Nanobody design against the PTS lactose/cellobiose transporter subunit IIA

A binder at this site has to cover exposed hydrophobic side chains on a largely helical surface while accommodating the polar and charged groups beside them. The target is subunit IIA of the PTS lactose/cellobiose transporter from Bacillota, and the binder is a nanobody. All structures here are computed, and the binding effects estimated from them have not been tested in the laboratory.

Target sequence: MNNLELSSFKIISSVGMAKSSYIEAMNAAEKGNFDLADEKIKEGEKFFSEGHEAHSGLIQQESSGDDIKLSLLLMHAEDQLMSAETIKIMAKEVIKLNNRIQNL

Starting nanobody: QLQLVESGGGLVQAGGSLRLSCTASGSLSDMGWFRQGPGKEREFVAYIDRSGSFTYYADSVKGRFTISRDNAKNTLYLQMNSLKSEDTAVYYCAADGKIRGKADIVWGKGTRVTVSS

Predicted starting complex, target first:
């Protein structure tokens, strides 16, 4: 029980850092700092990969026949993974729009 | 770097109440409480997301403990009611953070709660 909740919280932690980086990227683009915005997107992708790898490890454990308890916290961790992908897509669009505005 | 400082621990009689606080030095993140009782593994207690809209509790504390947060003060709370001797533990605040450039859990140093019968 403790290991599942701790693993779930670690996934949430990595994904939360990714989401924060993507928000910072949008803020940087709003201020015209597109180099920082690109850096923050890359940083967010790195944090996302860490969370996705931890989640994939849990899936492999189930596929190999080990029992994995389902919990609402694990389901929340999965929801946060999907939320982070959505935020990344929107952050890239916000950067693109701000760059276009600066070039008008 | 994110820093977490717990407070509010102490000695309380069974059936009593206690409120723990955890002050964060930085940006709002998802947060939680864990505990470690004498001779036991650290165990999950409660989780709250950064907005405060989603909470989740260990079965052993459901209905007795309430996690909440005040984002204006960067503070996490744990209201503990109907305390039992089994709740005796060091309580740790946990939050999303960065350790050596990687995402990881940032832990506080803990605050001791002792429930006497």

Numbering is sequential along each chain and follows no antibody scheme. In the starting model, binder F34, F44, Y47 and Y56 cover a patch that includes target L6, F9, I12, L72 and L73. The binder's CDR3 loop runs past target S13 and M17 toward E43, F47 and E50. Each mutant is made from the best design so far, called the incumbent, and its mutations are kept only if it scores above that design.

I105N scores level with the starting design, which remains the incumbent. The isoleucine rests against target F9 and K10. Asparagine keeps F9 and trades K10 for a hydrogen bond to target S13, while binder W107 loses target L6. The new bond may offset the lost packing.

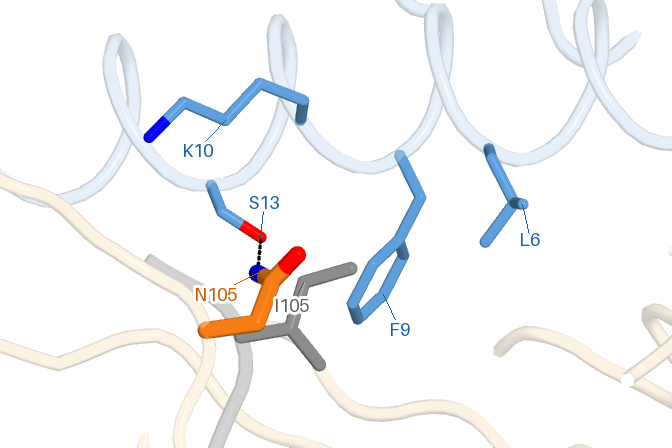
I105N is shown with the old side chain in gray, the new one in orange, and target L6, F9, K10 and S13 in blue. Dashes in these pictures mark polar contacts in a single prediction; the text follows the consensus of the predictions, so the two can differ.

K98L+K102Y scores far below the incumbent. Binder K98 forms a salt bridge with target E43 and lies along M17 and F47, while binder K102 touches target E50. The mutant cannot be placed reliably, so its contacts are unknown. Removing positive charges beside acidic residues is a plausible cause, though neither mutation is isolated.

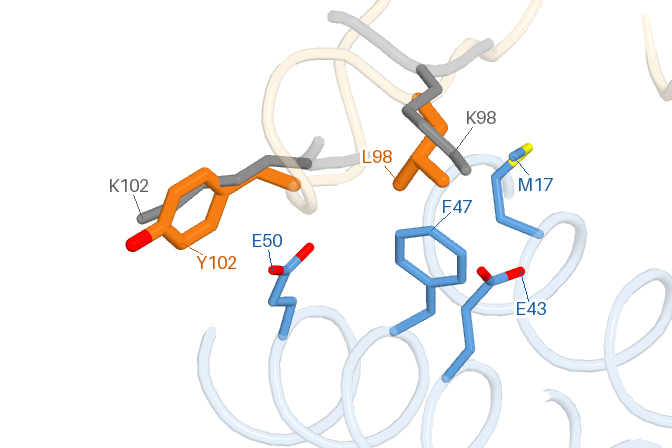
K98L+K102Y is overlaid on the earlier design's pose, beside target M17, E43, F47 and E50.

D96P is predicted to boost binding and becomes the incumbent. Aspartate contacts target S13, and proline reaches both S13 and M17. Its compact, uncharged ring may suit this spot while restraining the loop's backbone.

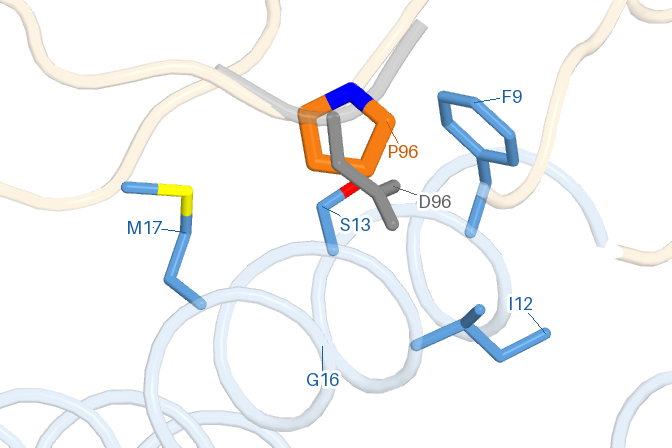
D96P is shown with target F9, I12, S13, G16 and M17.

P96L underperforms in silico. Leucine adds target S14 to proline's contacts, but elsewhere binder Y47 loses its hydrogen bond to target H76 and binder F34 leaves target F9. Although other contacts form, the larger side chain may shift the interface unfavorably.

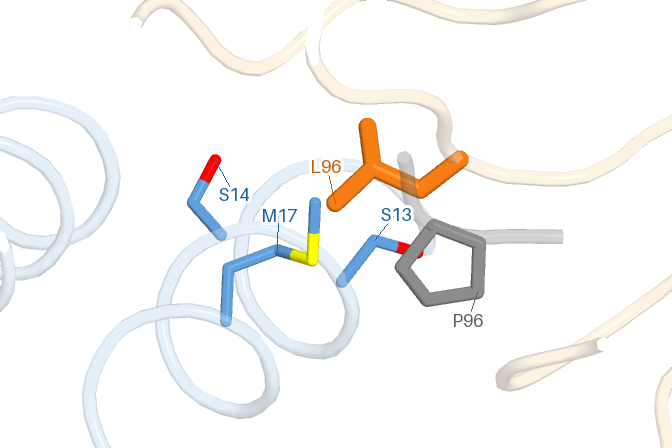
P96L is shown with target S13, S14 and M17.

G97V+D104Y is expected to hurt. Binder position 97 only grazes target M17 with either residue, and the tyrosine finds no stable partner where aspartate brushed target S13. The added bulk seems to gain little, but the contacts do not single out a cause.

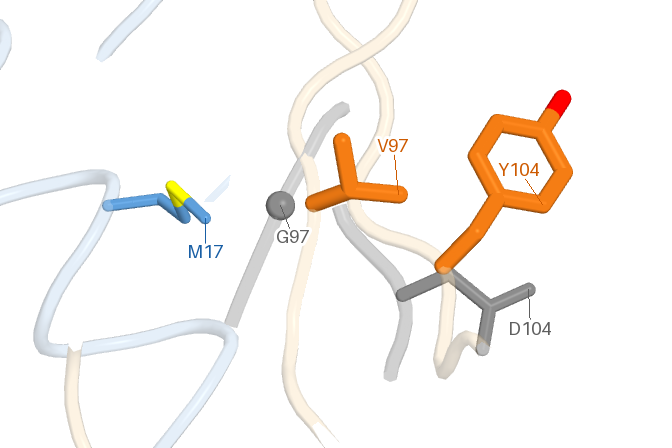
G97V+D104Y is shown with target M17.

K98Y is predicted to diminish binding. Tyrosine lies against target M17 and F47 but gives up lysine's salt bridge to target E43. This single mutation suggests that the charge pair is worth more here than extra hydrophobic contact.

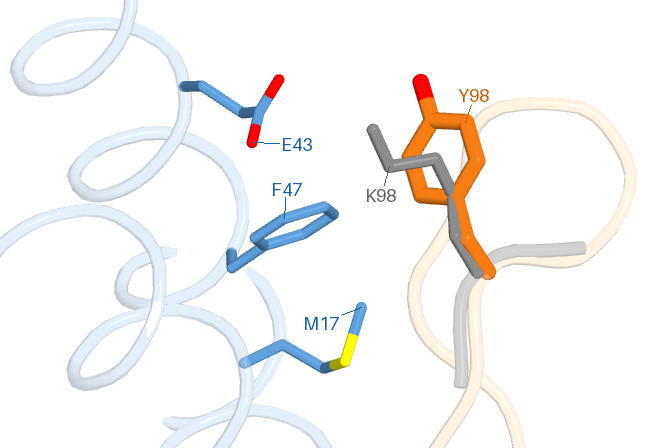
K98Y is shown with target M17, E43 and F47.

A95L makes no appreciable difference in silico and is dropped. Alanine and leucine alike only skim target F9, so the larger side chain adds little to the interface.

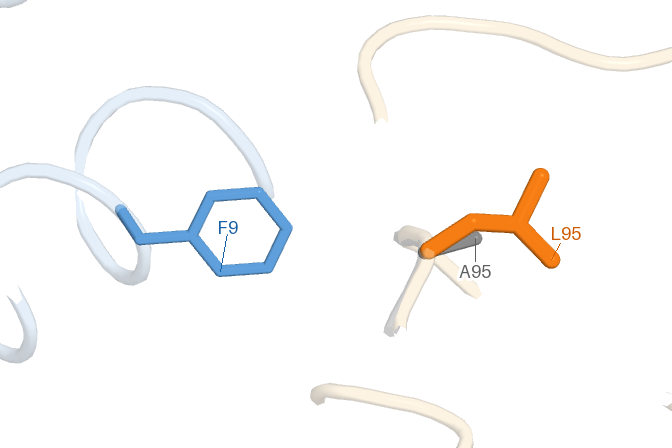
A95L is shown with target F9.

G97F+A103F scores below the incumbent. Binder A103 nestles against target S14, M17 and F47, with a backbone hydrogen bond to E50. Phenylalanine there gains target S13 but loses M17 and that bond, while binder position 97 stays marginal. Crowding at 103 is possible, though either mutation could be responsible.

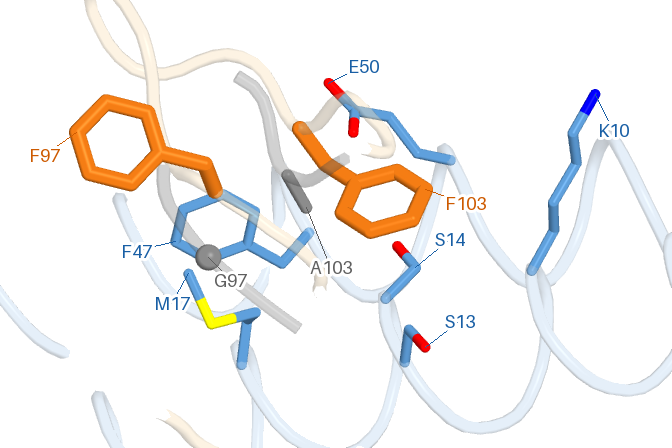
G97F+A103F is shown with target S13, S14, M17, F47 and E50.

D30N+K102R scores about even with the incumbent and is not kept. Binder position 30 touches target I12 either way. Arginine forms salt bridges with target E50 and E53, where the incumbent's lysine makes only glancing contact. These bridges bring no net gain, and the contacts do not show why.

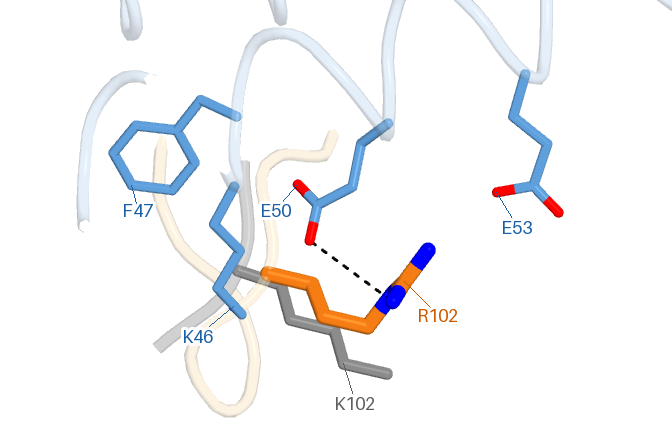
K102R is shown with target K46, F47, E50 and E53.

With Y47W, predicted binding diminishes. Tyrosine sits among target F9, I12, L73 and H76 and hydrogen bonds to the histidine. Tryptophan loses I12 and that bond, and binder F54 also parts from target H76. The site appears to suit tyrosine's size and hydroxyl group.

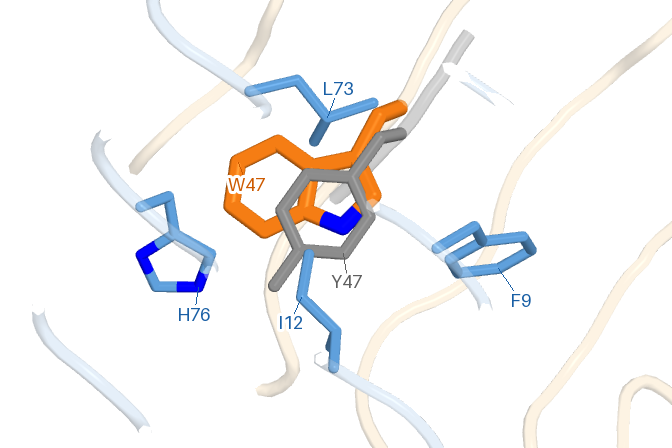
Y47W is shown with target F9, I12, L73 and H76.

R50P+K102R outperforms the incumbent in silico, and both mutations join D96P. Binder R102 again bridges to target E50 and E53. Binder R50 has only a faint contact with target G16 and S20, and proline has no lasting one. The salt bridges may contribute, as may a stiffer backbone at 50, but K102R gave no gain alongside D30N, and neither mutation is tested alone.

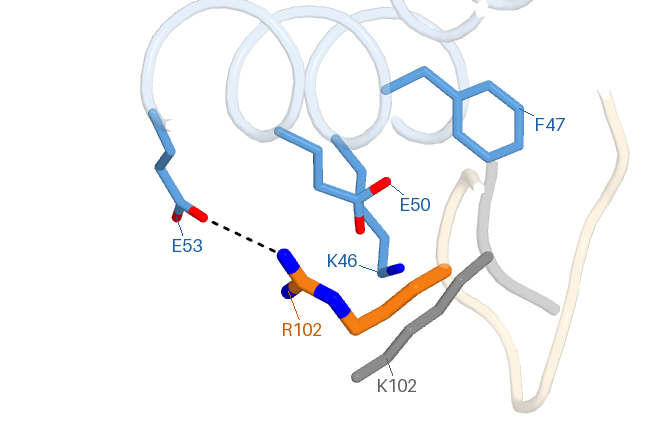
K102R is shown beside target K46, F47, E50 and E53.

I105S scores below this new incumbent. Isoleucine covers target F9 and K10, whereas serine scarcely reaches them or S13. Unlike the earlier asparagine, it makes no hydrogen bond in return, which may explain the difference.

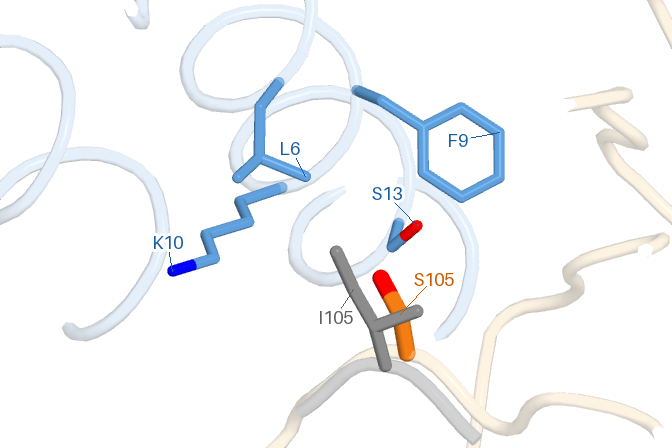
I105S is shown with target L6, F9, K10 and S13.

P96D, a return to the starting residue, is expected to hurt. Aspartate now touches target S13 and M17 just as proline does, although binder W107 loses target L6. Reaching M17 therefore seems insufficient to explain proline's advantage, which more likely involves its shape or rigidity.

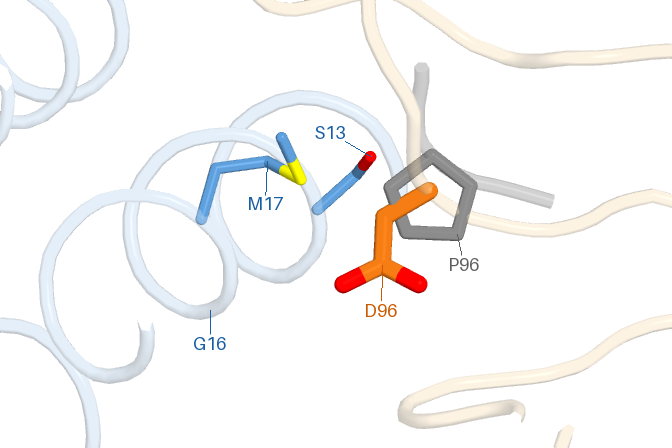
P96D is shown with target S13, G16 and M17.

Y47Q+R102V underperforms in silico. Glutamine keeps target F9 and L73 but loses I12 and H76, and valine touches target E50 without arginine's salt bridges. Either loss could matter, and a new hydrogen bond from binder D30 to target H76 apparently does not make up for them.

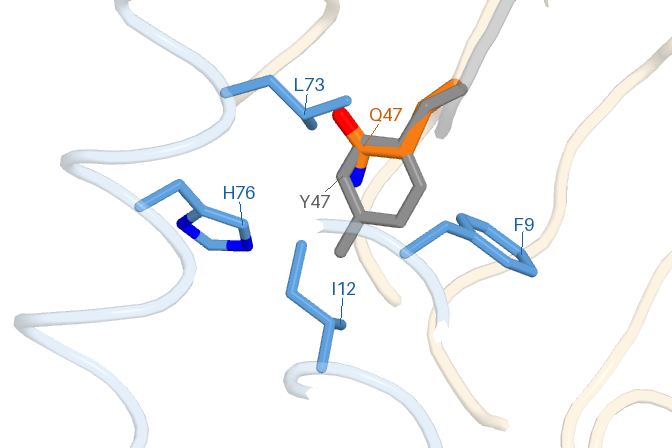
Y47Q is shown with target F9, I12, L73 and H76.

G32Y+A95F is predicted to diminish binding. Both original residues only brush target F9. Tyrosine packs against it and hydrogen bonds to target S13, while phenylalanine makes no consistent contact. Binder F34, however, leaves target L6 and F9 for M1, and binder F44 also changes partners, suggesting that the added bulk displaces existing packing.

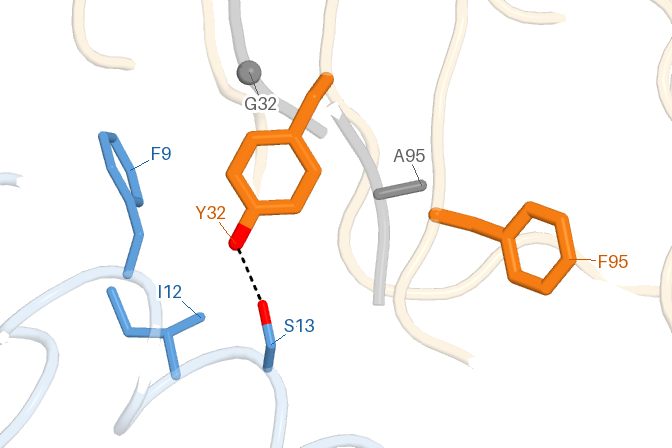
G32Y+A95F is shown with target F9, I12 and S13.

Y56V+G101Y leaves predicted binding essentially unchanged, so the incumbent stays. Valine retains the contacts with target L72 and L73. Binder position 101 still hydrogen bonds to target K46 through its backbone, an interaction that need not depend on the side chain.

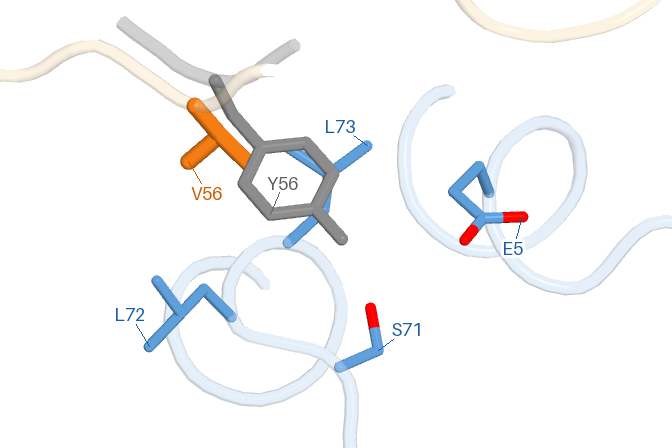
Y56V is shown with target E5, S71, L72 and L73.

A94L+P96S underperforms by a wide margin in silico. Leucine keeps alanine's contact with target F9, but binder F34 loses its own. Serine hydrogen bonds to target S13 and lets go of M17. Binder K98 and R102 also end up near the like charges of target K40 and K46, respectively. Crowding and a looser loop could both contribute.

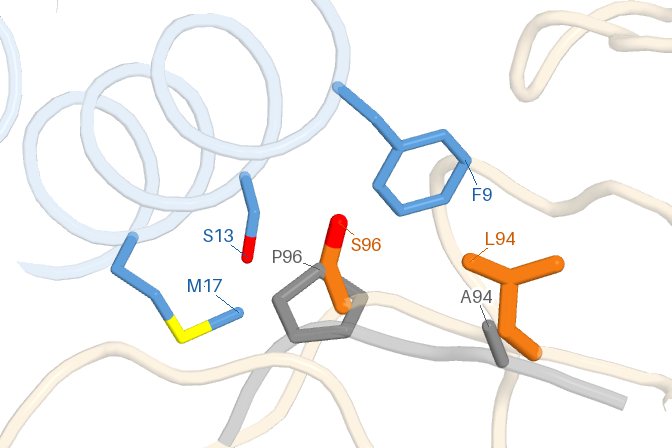
A94L+P96S is shown with target F9, S13 and M17.

Y56N is expected neither to help nor to hurt, and is not kept. Asparagine holds target L73 and loses L72. Together with the valine mutant, this suggests that binder position 56 does not need an aromatic ring.

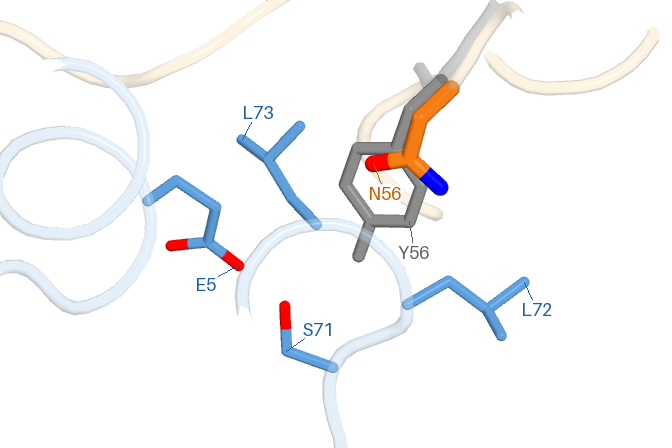
Y56N is shown with target E5, S71, L72 and L73.

The best design overall is R50P+D96P+K102R. It scores far above the starting nanobody, and its interface is predicted with moderate confidence.

Final sequence: QLQLVESGGGLVQAGGSLRLSCTASGSLSDMGWFRQGPGKEREFVAYIDPSGSFTYYADSVKGRFTISRDNAKNTLYLQMNSLKSEDTAVYYCAAPGKIRGRADIVWGKGTRVTVSS

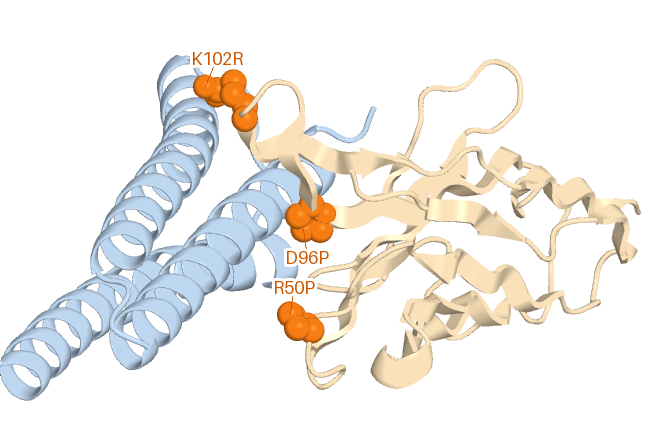
The whole final complex is shown with the target in pale blue, the binder in pale orange, and the side chains of R50P+D96P+K102R as orange spheres.

The predictions favor a binder that covers the hydrophobic patch around target F9 and offers positive charge to the nearby glutamates. On the patch, binder F34, F44, A94 and W107 supply packing, and tyrosine is preferred at 47, where it both packs and hydrogen bonds to target H76. Binder position 105 is served by isoleucine or by an asparagine that bonds to target S13. On the acidic side, the favored design pairs binder K98 with target E43 and binder R102 with target E50 and E53. Between these regions, proline at binder position 96 has the clearest support, and the small A103 fits against target S14 and F47. Binder P50 and R102 are supported only as a pair, and position 56 is tolerant.

The predictions argue against removing the loop's positive charges, replacing binder Y47 or P96, or shrinking I105 to serine. They also disfavor the tested combinations that add bulk at binder positions 32, 94, 97 or 103, where any new contacts tend to come at the expense of existing ones.